The target is an N-acetyltransferase from Acidimicrobiales: MDVDIDLRSWPDGGRYRLLVDGEEVGELDYDERDGRRVLAHTGVHRSHRGHGLAARLVRRALDDARRDEVRVVPVCWYVVAYLDEHPEDRDLVHRPESGG

The starting binder is a nanobody, numbered sequentially along its chain: QVQLVESGGGLVQAGGSLRLSCAASGRTSSIVTMAWFRQAPGKEREFVAAVLFGSYESYADSVKGRFTISRDNAKNTVFLQMNSLKPEDTAVYYCAAATTWYSYYKPEGYDYWGQGTQVTVSS

Predicted starting complex, target first:
Amino acid sequence: MDVDIDLRSWPDGGRYRLLVDGEEVGELDYDERDGRRVLAHTGVHRSHRGHGLAARLVRRALDDARRDEVRVVPVCWYVVAYLDEHPEDRDLVHRPESGG
Amino acid sequence: QVQLVESGGGLVQAGGSLRLSCAASGRTSSIVTMAWFRQAPGKEREFVAAVLFGSYESYADSVKGRFTISRDNAKNTVFLQMNSLKPEDTAVYYCAAATTWYSYYKPEGYDYWGQGTQVTVSS
Repeated sequence: MDVDIDLRSWPDGGRYRLLVDGEEVGELDYDERDGRRVLAHTGVHRSHRGHGLAARLVRRALDDARRDEVRVVPVCWYVVAYLDEHPEDRDLVHRPESGG
Repeated sequence: QVQLVESGGGLVQAGGSLRLSCAASGRTSSIVTMAWFRQAPGKEREFVAAVLFGSYESYADSVKGRFTISRDNAKNTVFLQMNSLKPEDTAVYYCAAATTWYSYYKPEGYDYWGQGTQVTVSS
């Protein structure tokens, strides 16, 4: 069983595709907005849920954001839950400008 | 010290529309997230929609395509436009605000709450 993640990207967003034995069974979608990646949707096909595959999508998206030196906005609540359990990645989250 | 005041609730027939408003006052500069939750009789308070960082919208699946959350930054007011209303949307709607994005889809993620406004959708 081969698990792969590939990225299809375009100027205003992208999709990480989760592939198991070559079949797309999940995705993480993001928008590029104001220089940030808005992590909008994470989903895994029902037959493949419960195997930690959604976490792998999130891990890859966060690693790419760190490599690319961009901040993320965690709109998808699966990503929020992931970050609750991985405080070492919270520095990637967009921070509001201070009021000064 | 943030106060939230909801308005715009009422009685409407199925298929109709309502627009809720939530005015925030007090120390609002630290607010990162504003949201709407709702509570039907005998049920737990559930997430409806949120605006994160003033710009990034999120919706519960049950309301996607029917409800729109928006914000008027000049007045610290958040709106919920509710279209194609169903009897299942009947609930007390609560405005909420938080200084973080953590757990924004859960009531526990919010520091400030309004008193609620009743929405009743008749069949």

All structures and binding changes here are computer predictions, with nothing measured in the lab.

## Round 1: position 53

Is the F53K variant an improvement over the starting binder? No, it is a large predicted step backward. In the binder's CDR2, F53 rests against the target's V73, H94 and P96, and with lysine the model finds no reliable binding arrangement. A charged tip probably suits this largely nonpolar patch poorly.

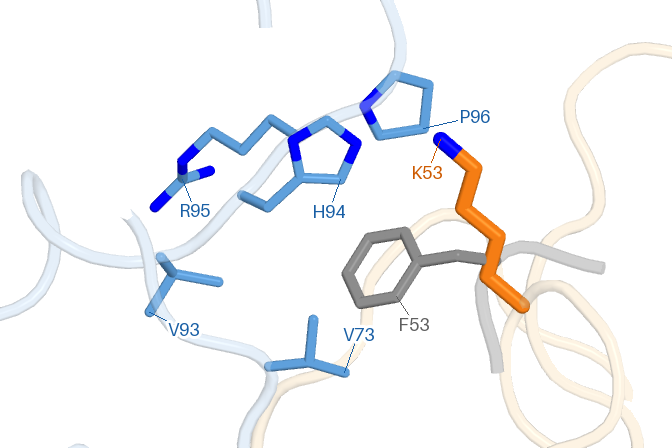
F53K near target V73, V93, H94, R95 and P96, with the old side chain gray, the new one orange and target residues blue. Only one of the repeated predictions is pictured each time, with dashes for its possible hydrogen bonds; the discussion ignores those that don't recur across predictions.

## Round 2: positions 52 and 102

Does L52R with Y102K undermine what the running best does well? Yes, severely, the model predicts, and the complex becomes uncertain. The binder's L52 in CDR2 grazes target P74, while Y102 in CDR3 lies against target R90. Lysine could repel that arginine, though either swap may be responsible.

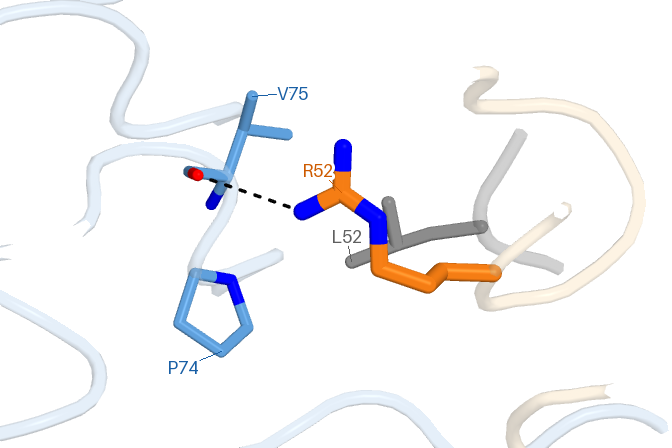
L52R beside target P74 and V75.

## Round 3: positions 56 and 58

How would binding shift if the binder took on Y56N and S58M? It would likely weaken greatly, with no dependable placement on the target. In CDR2, Y56 covers the target's strand residues R33, V38 and V73 and hydrogen-bonds to R36, whereas S58 only brushes target V75. Losing the broad ring is the likelier cause, but the swaps are not tested separately.

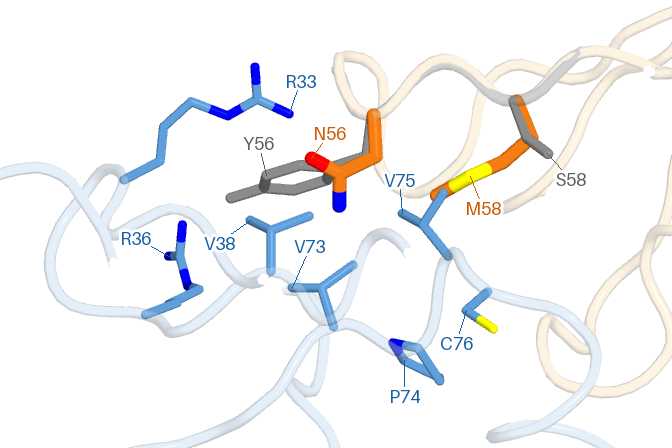
Y56N and S58M laid onto the earlier design's pose, near target R33, R36, V38, V73 and V75.

## Round 4: position 101

Will the target be bound less tightly after W101I? No, it is predicted to be bound much more tightly, and this variant becomes the running best. The CDR3 tryptophan touches target P74, V80, L83 and V93, while isoleucine keeps only P74.

The surrounding contacts shift too. The binder's S103 gains a backbone hydrogen bond to target D84, Y56 reaches target V75, and F53 trades target H94 for V93, although binder Y104 stops nestling against V75. The smaller side chain may let the loops settle into a better fit.

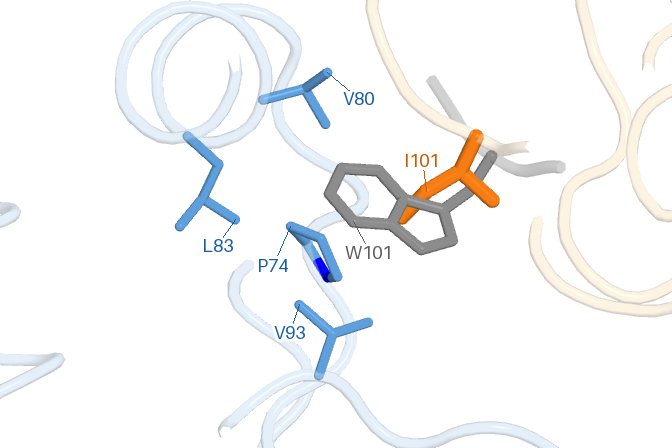
W101I among target P74, V80, L83 and V93.

## Round 5: positions 53 and 58

Is the variant with F53W and S58Y an improvement over the running best? No, the prediction is far worse and gives no trustworthy complex. The binder's F53 fits against target V73, V93 and P96, and S58 sits at the edge of target V75. Both swaps add bulk to CDR2, so either could crowd the interface.

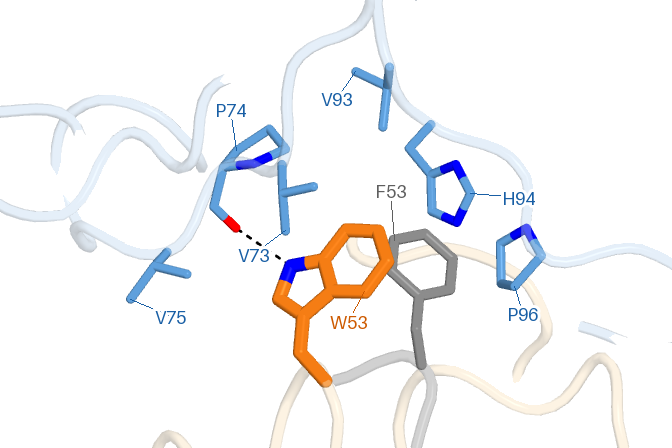
F53W near target V73, V93, H94 and P96.

## Round 6: positions 57 and 102

Does E57W with Y102W undermine the running best? Yes, it plainly lowers predicted binding. Binder position 57 skims target V75 with either side chain. W102 keeps the tyrosine's contacts with target L83 and R90 and adds V93, so the contacts do not explain the decline.

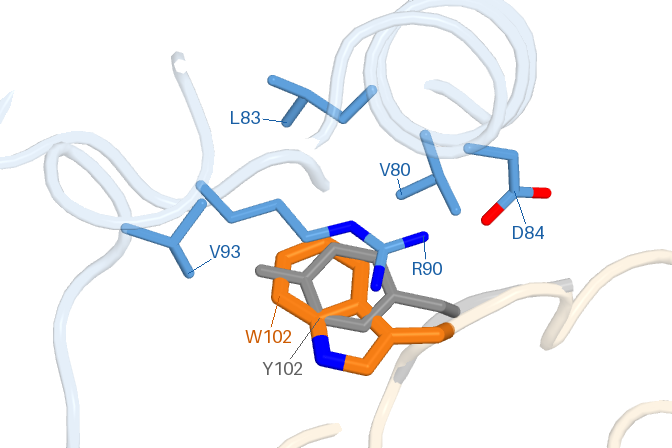
Y102W near target L83, R90 and V93.

## Round 7: positions 53 and 55

How would binding shift with F53M and S55R? It would probably strengthen, and both CDR2 swaps join W101I in the running best. M53 keeps target P96 but gives up V73 and V93. S55 has no lasting contact, whereas R55 forms a salt bridge with target D34, despite lying near the target's positive R33 and R36. The bridge or methionine's flexibility could help, but neither swap can take the credit alone.

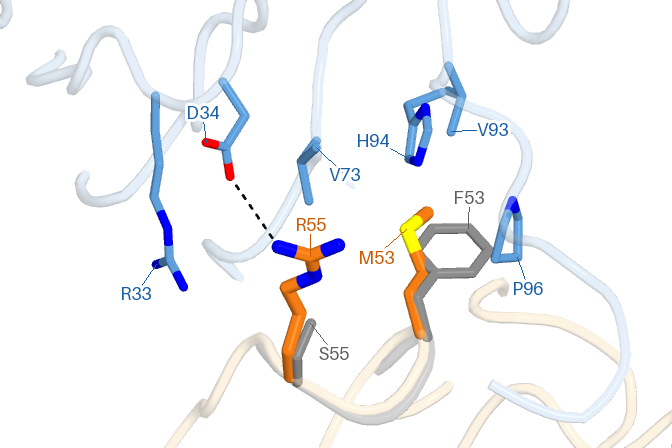
F53M and S55R with target R33, D34, V73, V93, H94 and P96.

## Round 8: positions 53 and 101

Will the target be bound less tightly after M53F and I101Y? Yes, far less tightly by prediction, with no convincing docked position. The binder's M53 and I101 lean on target P96 and P74, respectively. Phenylalanine at 53 works in earlier designs, which casts suspicion on Y101. Size alone is an incomplete explanation, since the starting binder docks with tryptophan there.

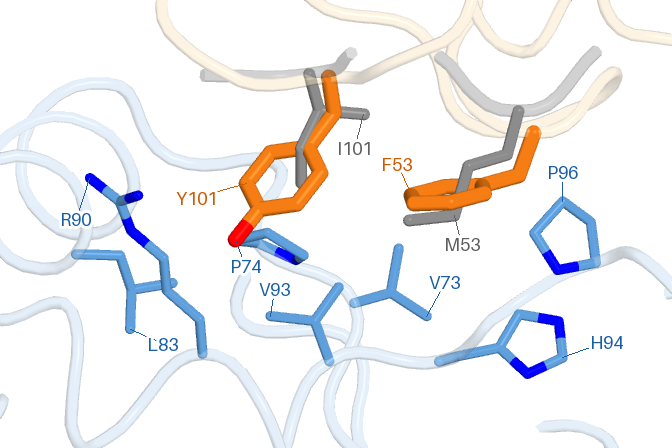
M53F and I101Y near target V73, P74, L83, V93 and P96.

## Round 9: positions 28 and 52

Is the variant with T28H and L52E an improvement? No, it is a major predicted setback, and the binder's placement becomes doubtful. T28 in CDR1 makes no regular contact, while L52 lightly meets target P74 and V75. Both glutamate here and arginine earlier put charge beside nonpolar residues, a plausible penalty, though each comes with a second swap.

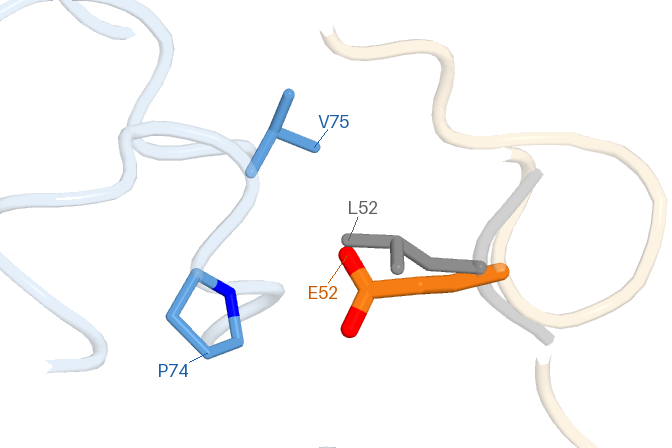
L52E laid onto the earlier design's pose, beside target P74 and V75.

## Round 10: position 111

Does D111N undermine the running best? No, it keeps pace in the prediction, and the swap is not adopted in this round. Neither side chain at this CDR3 position holds a contact with the target, which fits the lack of change.

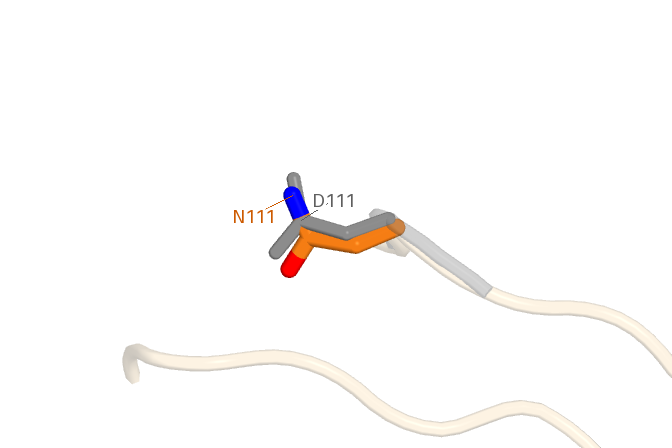
D111N, with no target residue close enough to draw.

## Round 11: position 105

How would binding shift if the binder took on Y105V? It would likely weaken sharply, leaving no credible bound arrangement. In CDR3, Y105 lies along the target's helix residues W77, V80 and A81 and hydrogen-bonds to D84. Valine is short and lacks a hydroxyl, so it probably cannot do either job. As a lone swap, this gives direct evidence that the tyrosine matters in the model.

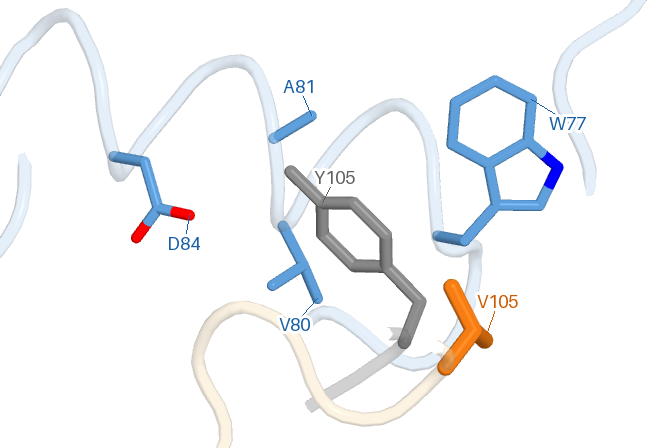
Y105V near target W77, V80, A81 and D84.

## Round 12: positions 56 and 101

Will the target be bound less tightly after Y56L and I101N? Yes, the expected loss is large, and the model cannot place the binder with confidence. Binder Y56 spans target V38, V73 and V75, a surface leucine may cover less well. Asparagine also replaces I101's nonpolar contact with target P74 by a polar group, so either swap could be costly.

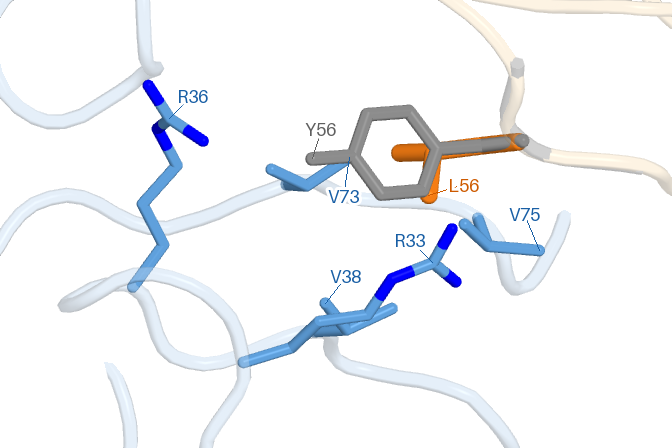
Y56L laid onto the earlier design's pose, near target R33, R36, V38, V73 and V75.

## Round 13: positions 31 and 101

Is the variant with I31L and I101F an improvement? No, it is predicted to be much worse, with no settled binding mode. I31 in CDR1 has no persistent target contact, so the swap beside target P74 is the stronger suspect. Isoleucine's compact, branched shape may fit there better than a ring, although an indirect effect of L31 remains possible.

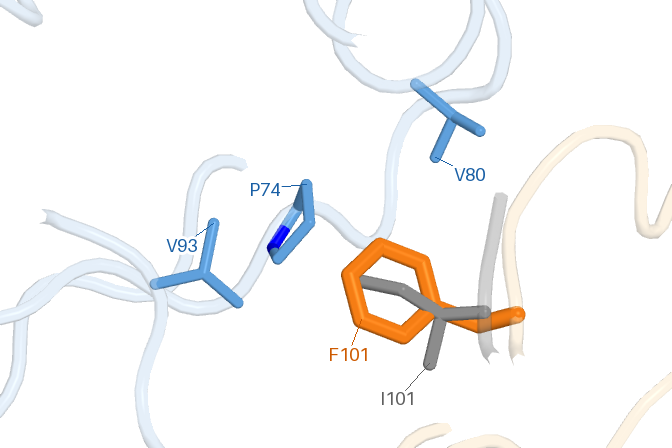
I101F near target P74, V80 and V93.

## Round 14: positions 102 and 103

Does Y102W with S103A undermine the running best? Yes, predicted binding falls steeply. Binder W102 retains target L83 and R90 and adds V80, but A103 merely grazes V80 and loses serine's backbone and side-chain hydrogen bonds to target D84. Binder Y105 also loses its bond to D84, while R55 gains a backbone bond to target R33. Disruption around D84 probably matters, though Y102W also appears in an earlier weaker variant and may share the blame.

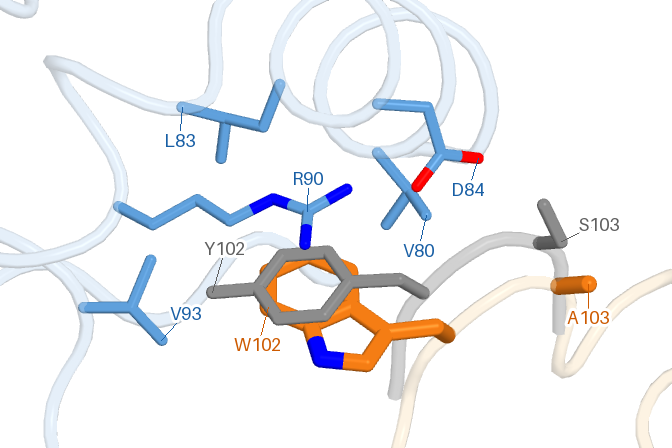
Y102W and S103A near target V80, L83, D84 and R90.

## Round 15: positions 53 and 100

How would binding shift with M53F and T100R? It would likely weaken a great deal, and the modelled complex is unreliable. Binder M53 touches target P96, while T100 has no consistent contact. A long, charged arginine might disturb CDR3 next to I101, or phenylalanine might fit poorly now that R55 is present. The contacts cannot distinguish these ideas.

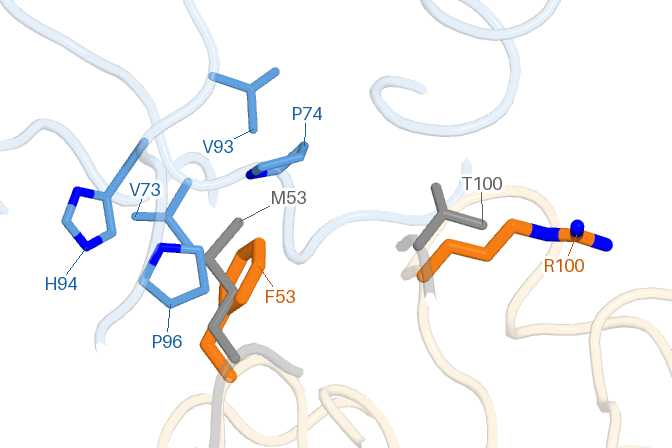
M53F and T100R near target V73, P74, V93, H94 and P96.

## Round 16: positions 57 and 111

Will the target be bound less tightly after E57M and D111N? No, it is predicted to be bound more tightly, and both swaps enter the running best. Binder position 57 still only skims target V75, and 111 remains out of contact, so the contacts offer no explanation. D111N alone is neutral, which points to E57M or the combination. Shedding negative charge may help against this acidic target, though the earlier variant containing E57W shows that this is no guarantee.

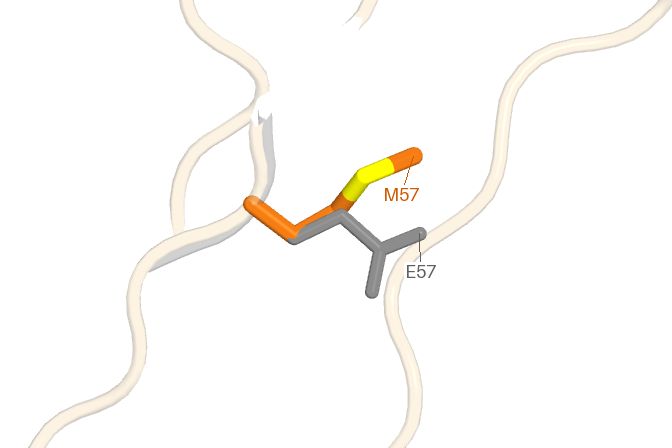
E57M, with no target residue close enough to draw.

## What this target wants

The best design overall carries F53M, S55R, E57M, W101I and D111N, and is predicted to bind far better than the start, with a confidently modelled interface.

Its sequence is: QVQLVESGGGLVQAGGSLRLSCAASGRTSSIVTMAWFRQAPGKEREFVAAVLMGRYMSYADSVKGRFTISRDNAKNTVFLQMNSLKPEDTAVYYCAAATTIYSYYKPEGYNYWGQGTQVTVSS

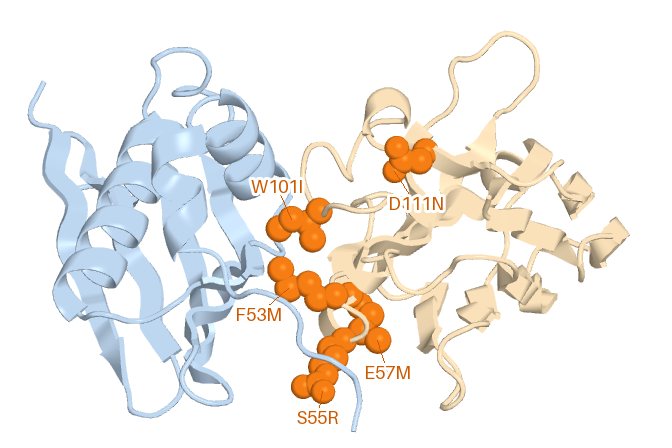
The final complex, with the target pale blue, the binder pale orange and side chains that differ from the start as orange spheres.

In the binder's CDR3, the predictions favor a compact, nonpolar isoleucine at 101 against target P74, followed by residues that combine surface contact with hydrogen bonding. Y102 lies against target L83 and R90. Y104, never swapped, meets target W77 and V80 and bonds to the backbone of V75 and W77. S103 and Y105 both bond to target D84, with Y105's ring covering W77, V80 and A81.

In CDR2, they favor an aromatic Y56 across target R33, V38, V73 and V75, and a nonpolar residue of moderate size at 53, where methionine meets target H94 and P96. R55 and M57 arrive in favorable pairs of swaps, but neither is a firm contact in the final model.

The clearest things to avoid are lysine at binder position 53, valine at 105 and a return to tryptophan at 101. Paired swaps also caution against charge at 52, bulk at 58, replacing Y56, Y102 or S103, and other rings or asparagine at 101. Throughout, the predictions suggest that a good fit and intact bonds to target D84 matter more than simply touching more of the target.